The target is an acetyl transferase from Rhodopirellula bahusiensis.

Target sequence: MLIDRPIWKLNSLVRFFLLRIQYRNRISANGLSLLSWTASFRVSRSGNVCLGSKVIIQPFAEIQCDGKIRIGNRCDINRYSRLVAMQEISIGDNVAIAQFVSILDHDHQFSLDDNGILSVSRKYECGPIRIGNNVWIGDKVTITKDVNIGDNVIIGANSVVTRDIPSNCVAAGVPCKPVFHAKTATQA

Starting minibinder: MTEDEKELEKMAERLFAHSSFGRMYDEEPYQGPKMKIDLAFELDGKGSWHFKLETDEDGKPKVTFKFENMSVEEQKEIFKKYAKILGVDPKEL

Backbone model:
């Protein structure tokens, strides 16, 4: 009952009010969402974060946005998970993101010099991430740039998603690949 | 309900409870997403199974499996594979 207590709802309203003072129109929500006091938000001047209704952002989750982050309705971003968008992260409705998940729409470029010494560029490669509806992302999953995850998908724990995942499947592994393909899925 | 059906239902319940999604329920009440994942799968030319993950009106999630034309041993292998996929120790089943 802790989330349903008036104090938890009041804390979330206060948290969102303070975020609106700090970020103004660069953060918005379409209805009541439960925002942990210890959830971290950093929205740059070019950033825009749009939440749906009934979104839960758990303790120590991190939202960093230099581009666009959109989260649909009834999503849960669990403890210690990170959404870091330089370009775009779009998440649909009814998405459960478990603990320690990293969703990063960018990567540093790197090269080797003539002696084989690694050099990391200050430039980023970006690619949008899109996650559909009714998606369950297990603990410690990493989702990299330029990935589309469809609807009705389960991503197994400890997976690294570097390529598109079709709708209606259970996928896992490093790299993440469909393990089971559904013949037909019933959608609510 | 047969003894095998009861055991398989308990395995599905344990699979969920030990998964990352089920651990959110260690802190009541659960207020997570209203999930409706309902998928049917086939083995190469023979058996099939139906996987359903739903949340009820109170927001409580439930995982169910329904198997057709599969031996108990084949069904247990599917649970072991799901346990591995979901980060659950198969011994917890």
């Amino acid at each position: 009952m802790l989330i349903d207590r008036p104090i938890w709802k009041l804390n979330s309203l206060v948290r969102f009010f303070l975020l609106r003072i700090q970020y103004r129109n660069r953060i918005s929500a379409n209805g009541l969402s439960l925002l942990s006091w210890t959830a971290s938000f950093r929205v740059s001047r070019s950033g825009n974060v749009c939440l749906g209704s009934k979104v839960i952002i758990q303790p120590f989750a991190e939202i960093q946005c230099d581009g666009k982050i959109r989260i649909g309705n009834r999503c849960d971003i669990n403890r210690y998970s990170r959404l870091v968008a330089m370009q775009e992260i779009s998440i649909g409705d009814n998405v459960a993101i478990a603990q320690f998940v990293s969703i990063l729409d960018h990567d540093h470029q790197f090269s080797l010099d003539d002696n084989g010494i690694l050099s990391v560029s200050r430039k980023y490669e970006c690619g949008p991430i899109r996650i559909g509806n009714n998606v369950w992302i297990g603990d410690k999953v990493t989702i990299t740039k330029d990935v589309n995850i469809g609807d009705n998908v389960i991503i197994g724990a400890n997976s690294v998603v570097t390529r598109d995942i079709p709708s209606n499947c259970v996928a896992a592994g490093v790299p993440c690949k469909p393990v089971f393909h559904a013949k037909t899925a019933t959608q609510a | 309900m047969t003894e095998d059906e009861k055991e398989l239902e308990k395995m599905a319940e344990r699979l969920f409870a030990h998964s990352s999604f089920g651990r959110m329920y260690d802190e009541e009440p659960y207020q997570g997403p209203k999930m409706k994942i309902d998928l049917a799968f086939e083995l190469d030319g023979k058996g099939s199974w139906h996987f359903k993950l739903e949340t009820d009106e109170d927001g409580k999630p439930k995982v169910t499996f329904k198997f057709e034309n599969m031996s108990v041993e084949e069904q247990k292998e599917i649970f072991k594979k799901y346990a591995k996929i979901l980060g659950v120790d198969p011994k917890e089943l």

All structures and binding outcomes here come from computation, not experiment.

The first variant, I37L, leaves predicted binding essentially unchanged. In the binder's first strand, Ile37 rests against the target's Asn134 and Ile154. Leucine keeps both and reaches Asn152, while the binder's Asp38 loses touch with target Thr186. The two isomers appear interchangeable here, and the starting design remains the reference.

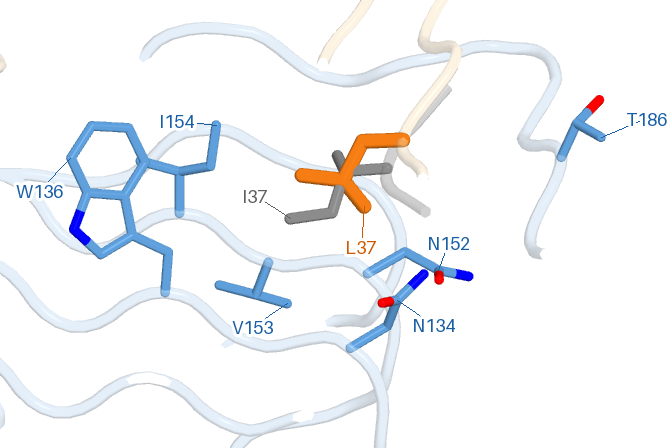
I37L near target Asn134, Asn152 and Ile154, with the old side chain gray, the new one orange and target residues blue, as in all close-ups. Each close-up shows one of several predicted models, with close polar atoms joined by dashes; the text counts only contacts that most of the models share.

P33E + L39F ranks far lower. The binder's loop residue Pro33 normally lies across target Arg74, Cys75, Asp76, Asn94 and Ala96, and Leu39 in the first strand meets Asn168, Ala182 and Ala185. The variant cannot be placed reliably on the target. A charge beside Asp76 or a bulky ring at 39 could be responsible, but the effects cannot be separated.

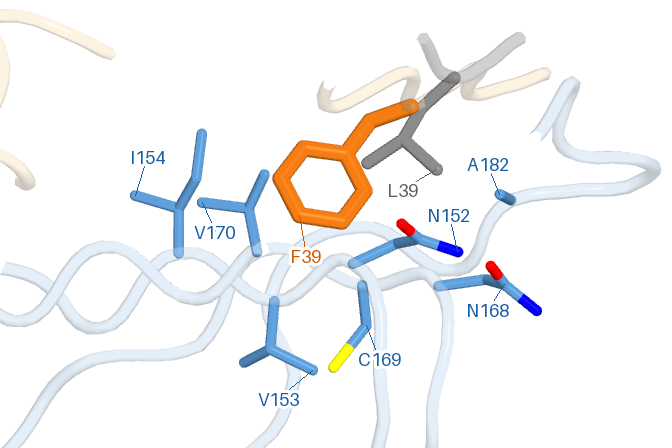
L39F, with the variant laid onto the earlier pose, near target Asn168, Cys169 and Ala182.

M24I + I85F is predicted to weaken binding. Met24, in the binder's second helix, touches target Asp76. Ile85, in the third, sits among target Val170, Ala172, Val179 and Phe180 and makes a backbone hydrogen bond to Ala157. The modelled pose is again uncertain, so crowding by phenylalanine is only one possible explanation.

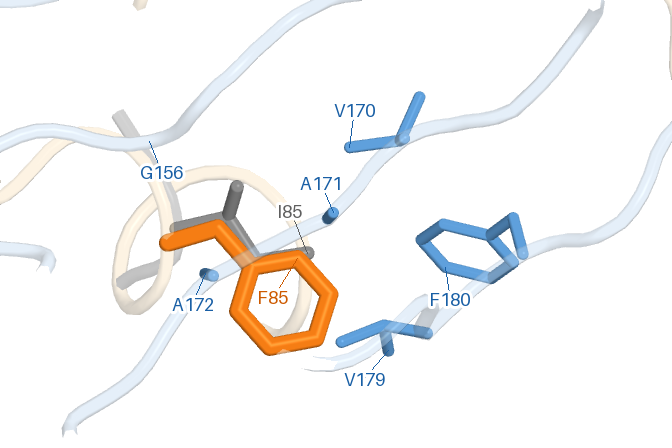
I85F beside target Val170, Ala172, Val179 and Phe180.

With W49Y, predicted binding is stronger, and this variant becomes the reference. Tryptophan and tyrosine both lean from the binder's second strand onto target Phe180. The smaller ring may fit more comfortably, but the unchanged contacts do not explain the gain.

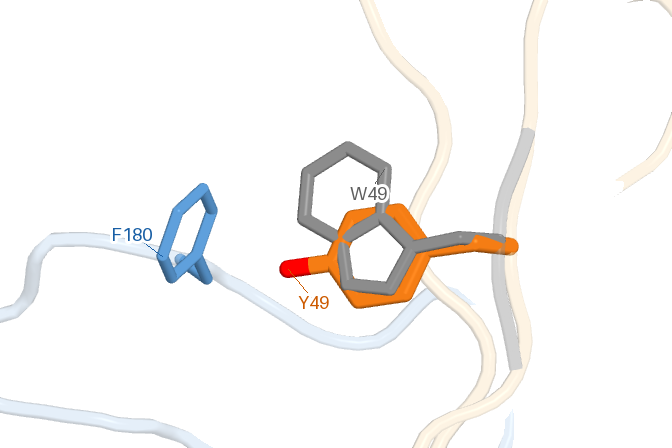
W49Y next to target Phe180.

L39Q ranks lower, so leucine stays. Leu39 contacts target Asn168 and Ala182. Glutamine keeps Asn168, trades Ala182 for Cys169 and hydrogen-bonds to the backbone of Asn152. That bond may not repay the cost of taking a polar amide out of water.

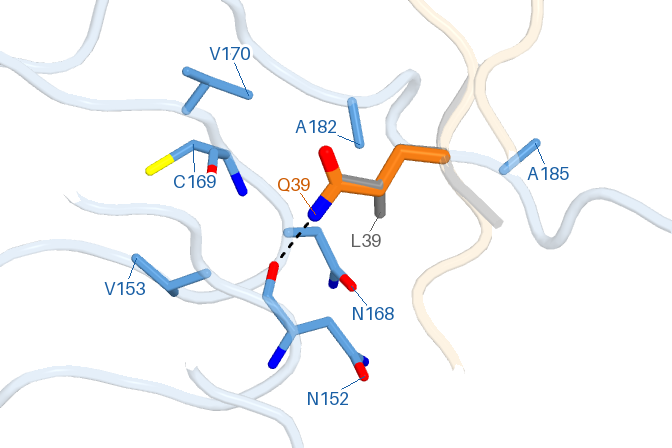
L39Q among target Asn152, Asn168, Cys169 and Ala182.

E28N is predicted to strengthen binding and is carried forward. Glu28, in a binder loop, has no lasting contact with the target, whereas asparagine settles against target Ile56. The binder's Met24, Tyr30 and Leu39 also gain contacts, with Ile97, Leu34 and Cys169 respectively. A shorter, neutral side chain probably lets the loop approach this nonpolar spot.

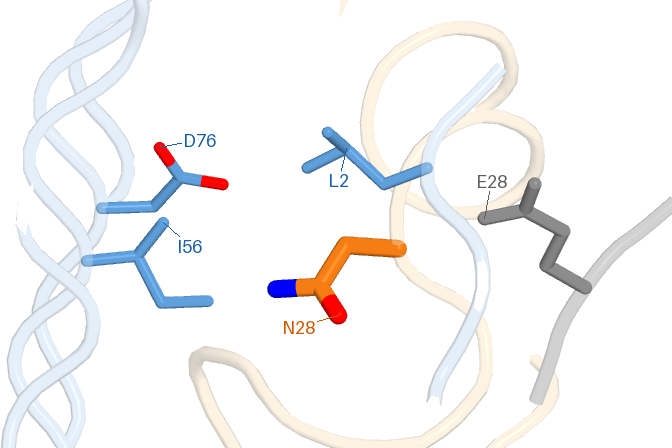
E28N, with the old binder laid onto the new pose, near target Leu2, Ile56 and Asp76.

E42K ranks about level with the reference and is not kept. Glu42, in the binder's first strand, forms a salt bridge with target Lys183, and lysine puts a like charge there instead. That the reversal makes so little difference suggests the bridge contributes little, perhaps because flexible side chains can adjust and water screens their charges.

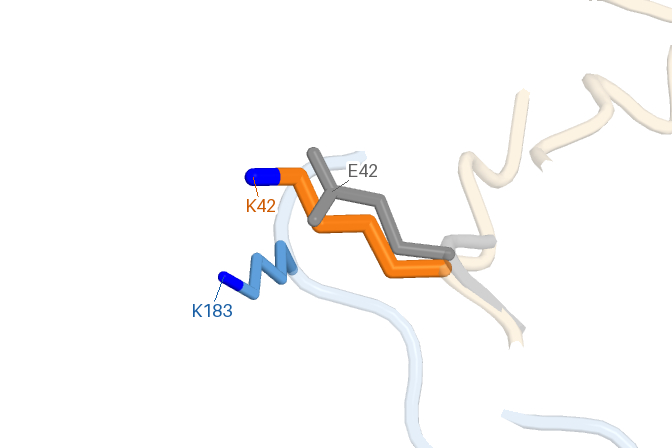
E42K beside target Lys183.

Predicted affinity is higher with F21L, which joins the reference. From the binder's second helix, Phe21 touches target Ala96 and Trp136. Leucine keeps only Trp136, and the binder's Tyr30 lets go of target Leu34. Lost contacts do not explain an improvement, though a smaller hydrophobic side chain might seat the helix more easily.

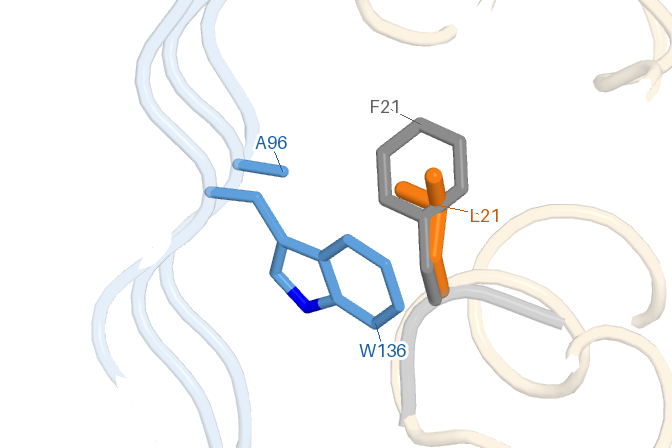
F21L near target Ala96 and Trp136.

N28Q is predicted to weaken binding. Asn28 lies against target Ile56, but the longer glutamine merely grazes Arg5. The surrounding binder residues rearrange: Tyr30 takes over Ile56 and bonds to Asp76, Glu27 exchanges its hydrogen bond to Asn78 for a salt bridge with Arg5, and Met24 loses Ile97 and Ala98. Since asparagine outranks both glutamate and glutamine, length seems to matter here, and removing the charge may not be enough.

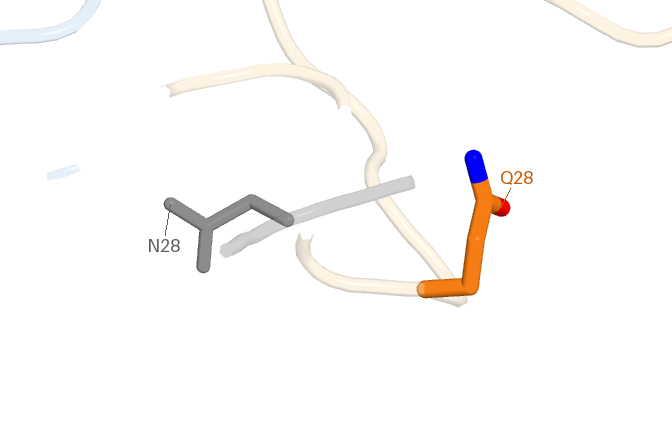
N28Q, with the old binder laid onto the new pose and no target residue close enough to draw.

I37Y + L43Y ranks higher, and both mutations enter the reference. Ile37 touches target Asn134 and Asn152 at this stage. Tyrosine adds Val153 and Ile154 and hydrogen-bonds to the backbone of Asn134, Trp136 and Val153. Further along the binder strand, Phe41 trades Ala182 for Cys169 and Val170, and Glu42 makes a backbone bond with His181. Position 43 has no steady target contact with either side chain, so Tyr37 is the likelier contributor, although the pair does not isolate it.

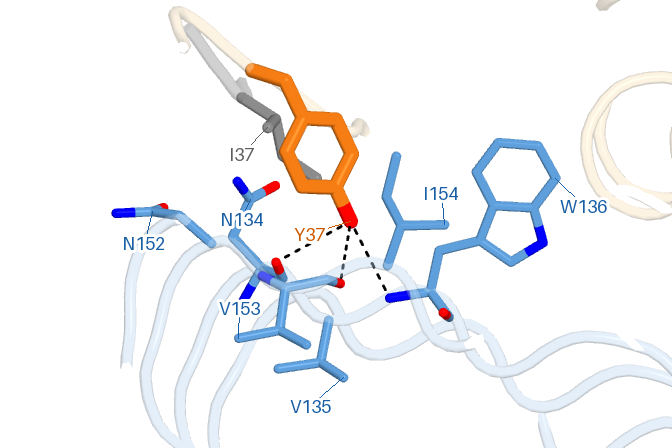
I37Y among target Asn134, Trp136, Asn152, Val153 and Ile154.

With F16L + R23S, predicted binding is much weaker. Phe16, in the binder's first helix, touches target Trp136, and Arg23, in the second, forms a salt bridge with Asp139. Leucine loses the tryptophan, while serine loses the bridge and only brushes Gln99. Either loss could account for the drop, and neither mutation is kept.

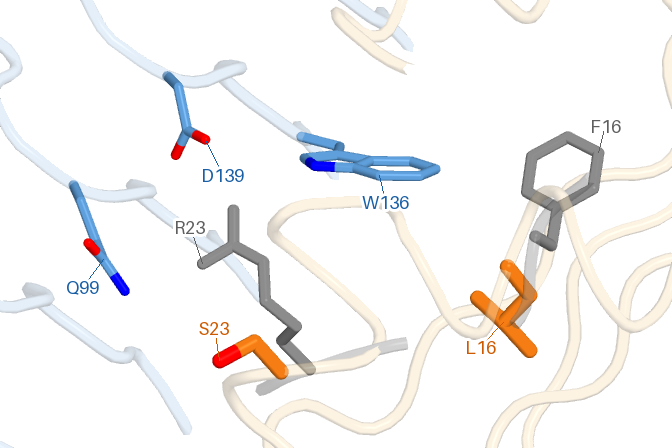
R23S and F16L near target Gln99, Trp136 and Asp139.

L86Y also ranks far lower. Leu86, in the binder's third helix, meets target Trp136, and tyrosine still does. Elsewhere, binder Phe41 loses Cys169 and Ser48 loses Lys183. The larger, more polar ring may shift the binder, though the local contacts do not explain so large a penalty.

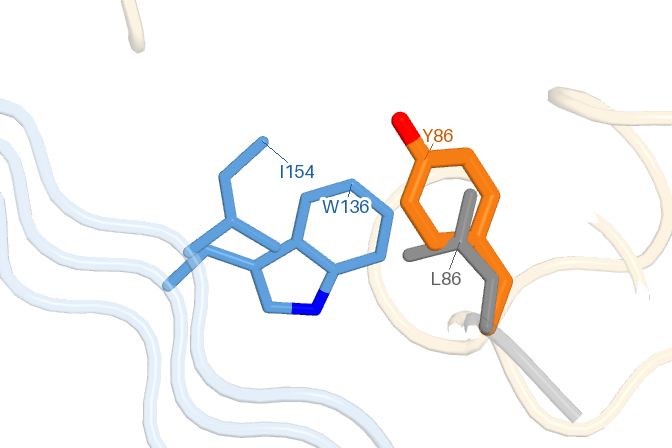
L86Y beside target Trp136 and Ile154.

Predicted affinity is lower with I85V. Valine preserves the backbone bond to target Ala157 and the contact with Ala172, but gives up the isoleucine's contacts with Val170, Val179 and Phe180. The binder's Phe41 also slips off Cys169 and Val170. Removing a single carbon apparently leaves this hydrophobic patch underfilled, and Ile85 stays.

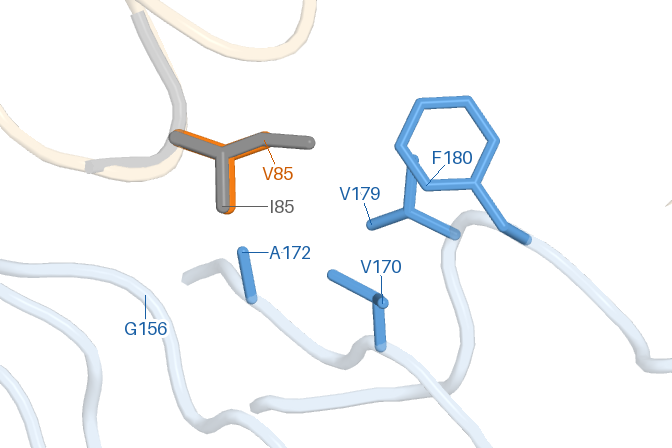
I85V near target Val170, Ala172, Val179 and Phe180.

L39E + Y49F is predicted to weaken binding greatly. Binder Leu39 rests against target Asn168, whereas glutamate just skims Ala182. Phe49 no longer holds the contact that Tyr49 makes with target Phe180, and the binder's backbone bond to His181 disappears. A poorly accommodated charge would be consistent with L39Q, but the missing hydroxyl at 49 may matter too.

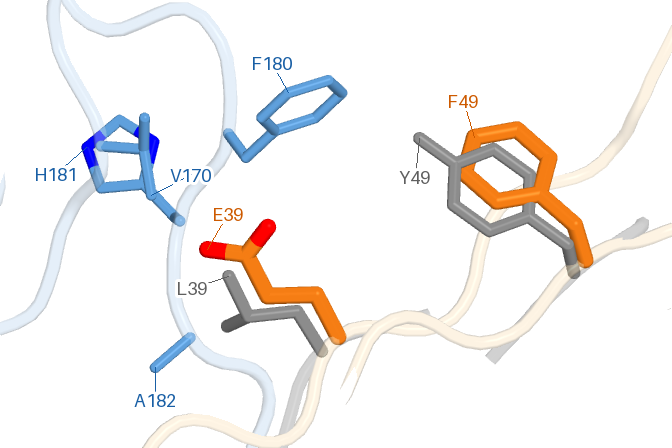
L39E and Y49F, with the old binder laid onto the new pose, near target Val170, Phe180, His181 and Ala182.

Y37H ranks lower than the reference. Histidine touches the same target residues as tyrosine and hydrogen-bonds to Asn134, but the bonds to the backbone of Trp136 and Val153 vanish. Binder Met35 also loses Trp136. With Tyr43 present in both designs, this comparison shows that the choice of ring at 37 matters, probably because tyrosine's hydroxyl reaches backbone groups that histidine cannot.

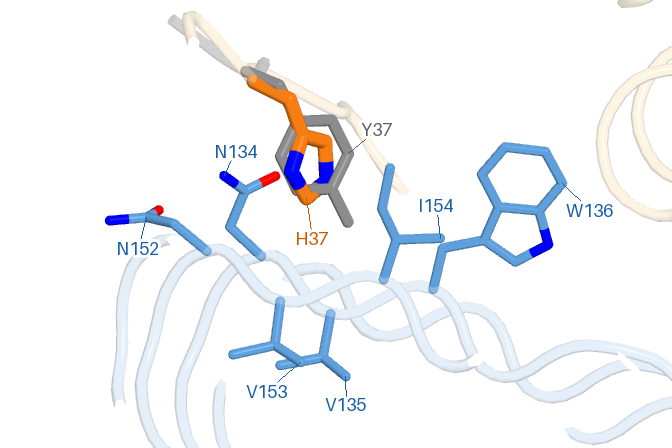
Y37H among target Asn134, Trp136, Asn152, Val153 and Ile154.

Predicted binding is weaker with F41L. From the binder's first strand, Phe41 spans target Cys169, Val170, Phe180 and His181, while leucine retains only Phe180. The trade that helped at 21 does not transfer, presumably because this surface needs the breadth of a ring.

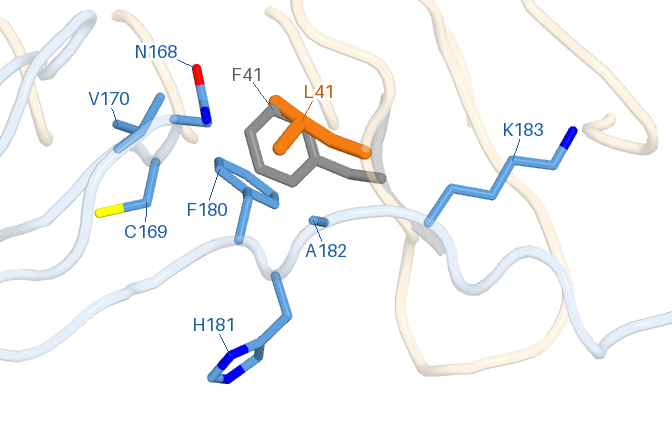
F41L beside target Cys169, Val170, Phe180 and His181.

S48W ranks lower and is not kept. Ser48, in the binder's second strand, hydrogen-bonds to target Lys183. Tryptophan still touches the lysine but loses that bond, and binder Glu42 loses both its Lys183 contact and its backbone bond to His181. The bulky indole probably disturbs the neighbouring strand's fit.

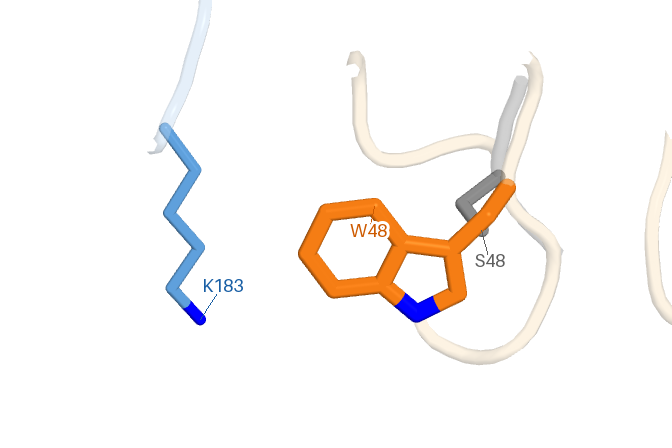
S48W next to target Lys183.

The best design overall carries F21L + E28N + I37Y + L43Y + W49Y. It ranks far higher than the start, and its interface is predicted with confidence.

Final sequence: MTEDEKELEKMAERLFAHSSLGRMYDENPYQGPKMKYDLAFEYDGKGSYHFKLETDEDGKPKVTFKFENMSVEEQKEIFKKYAKILGVDPKEL

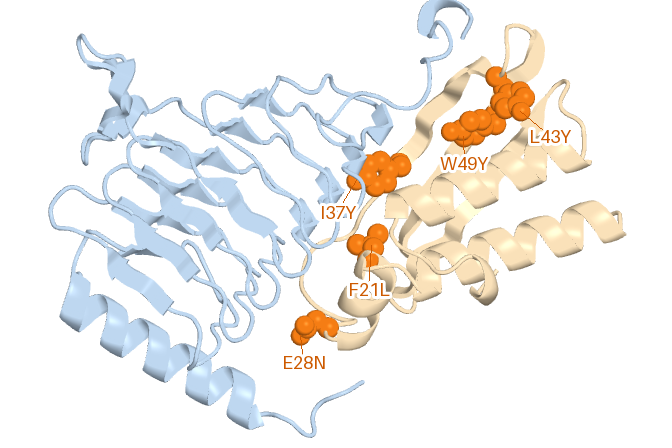
The whole final complex, with the target pale blue, the binder pale orange and side chains that differ from the start shown as orange spheres.

The predictions favor a binder that covers two hydrophobic areas of this target with carefully sized side chains. Around target Trp136 sit the binder's Phe16, Leu21, Met35 and Leu86, with leucine preferred to phenylalanine at 21 and to tyrosine at 86. Around target Val170 and Phe180, the preferences are a phenylalanine ring at 41, tyrosine over tryptophan at 49, and isoleucine over valine at 85.

Between these areas, tyrosine at binder position 37 combines packing against target Ile154 with hydrogen bonds to the target's backbone. Leucine is favored at 39, a short neutral asparagine at 28 beside target Ile56, and a small hydrogen-bonding serine at 48 beside target Lys183. Binder Pro33, Met24 and the Arg23 bridge to target Asp139 look worth preserving, although they, like Phe16, are changed only in pairs. The charge at 42 seems to matter little.

The modelled results argue against polar side chains at binder position 39, a longer one at 28, extra bulk at 48 or 86, and trimming 37, 41 or 85 from their final forms.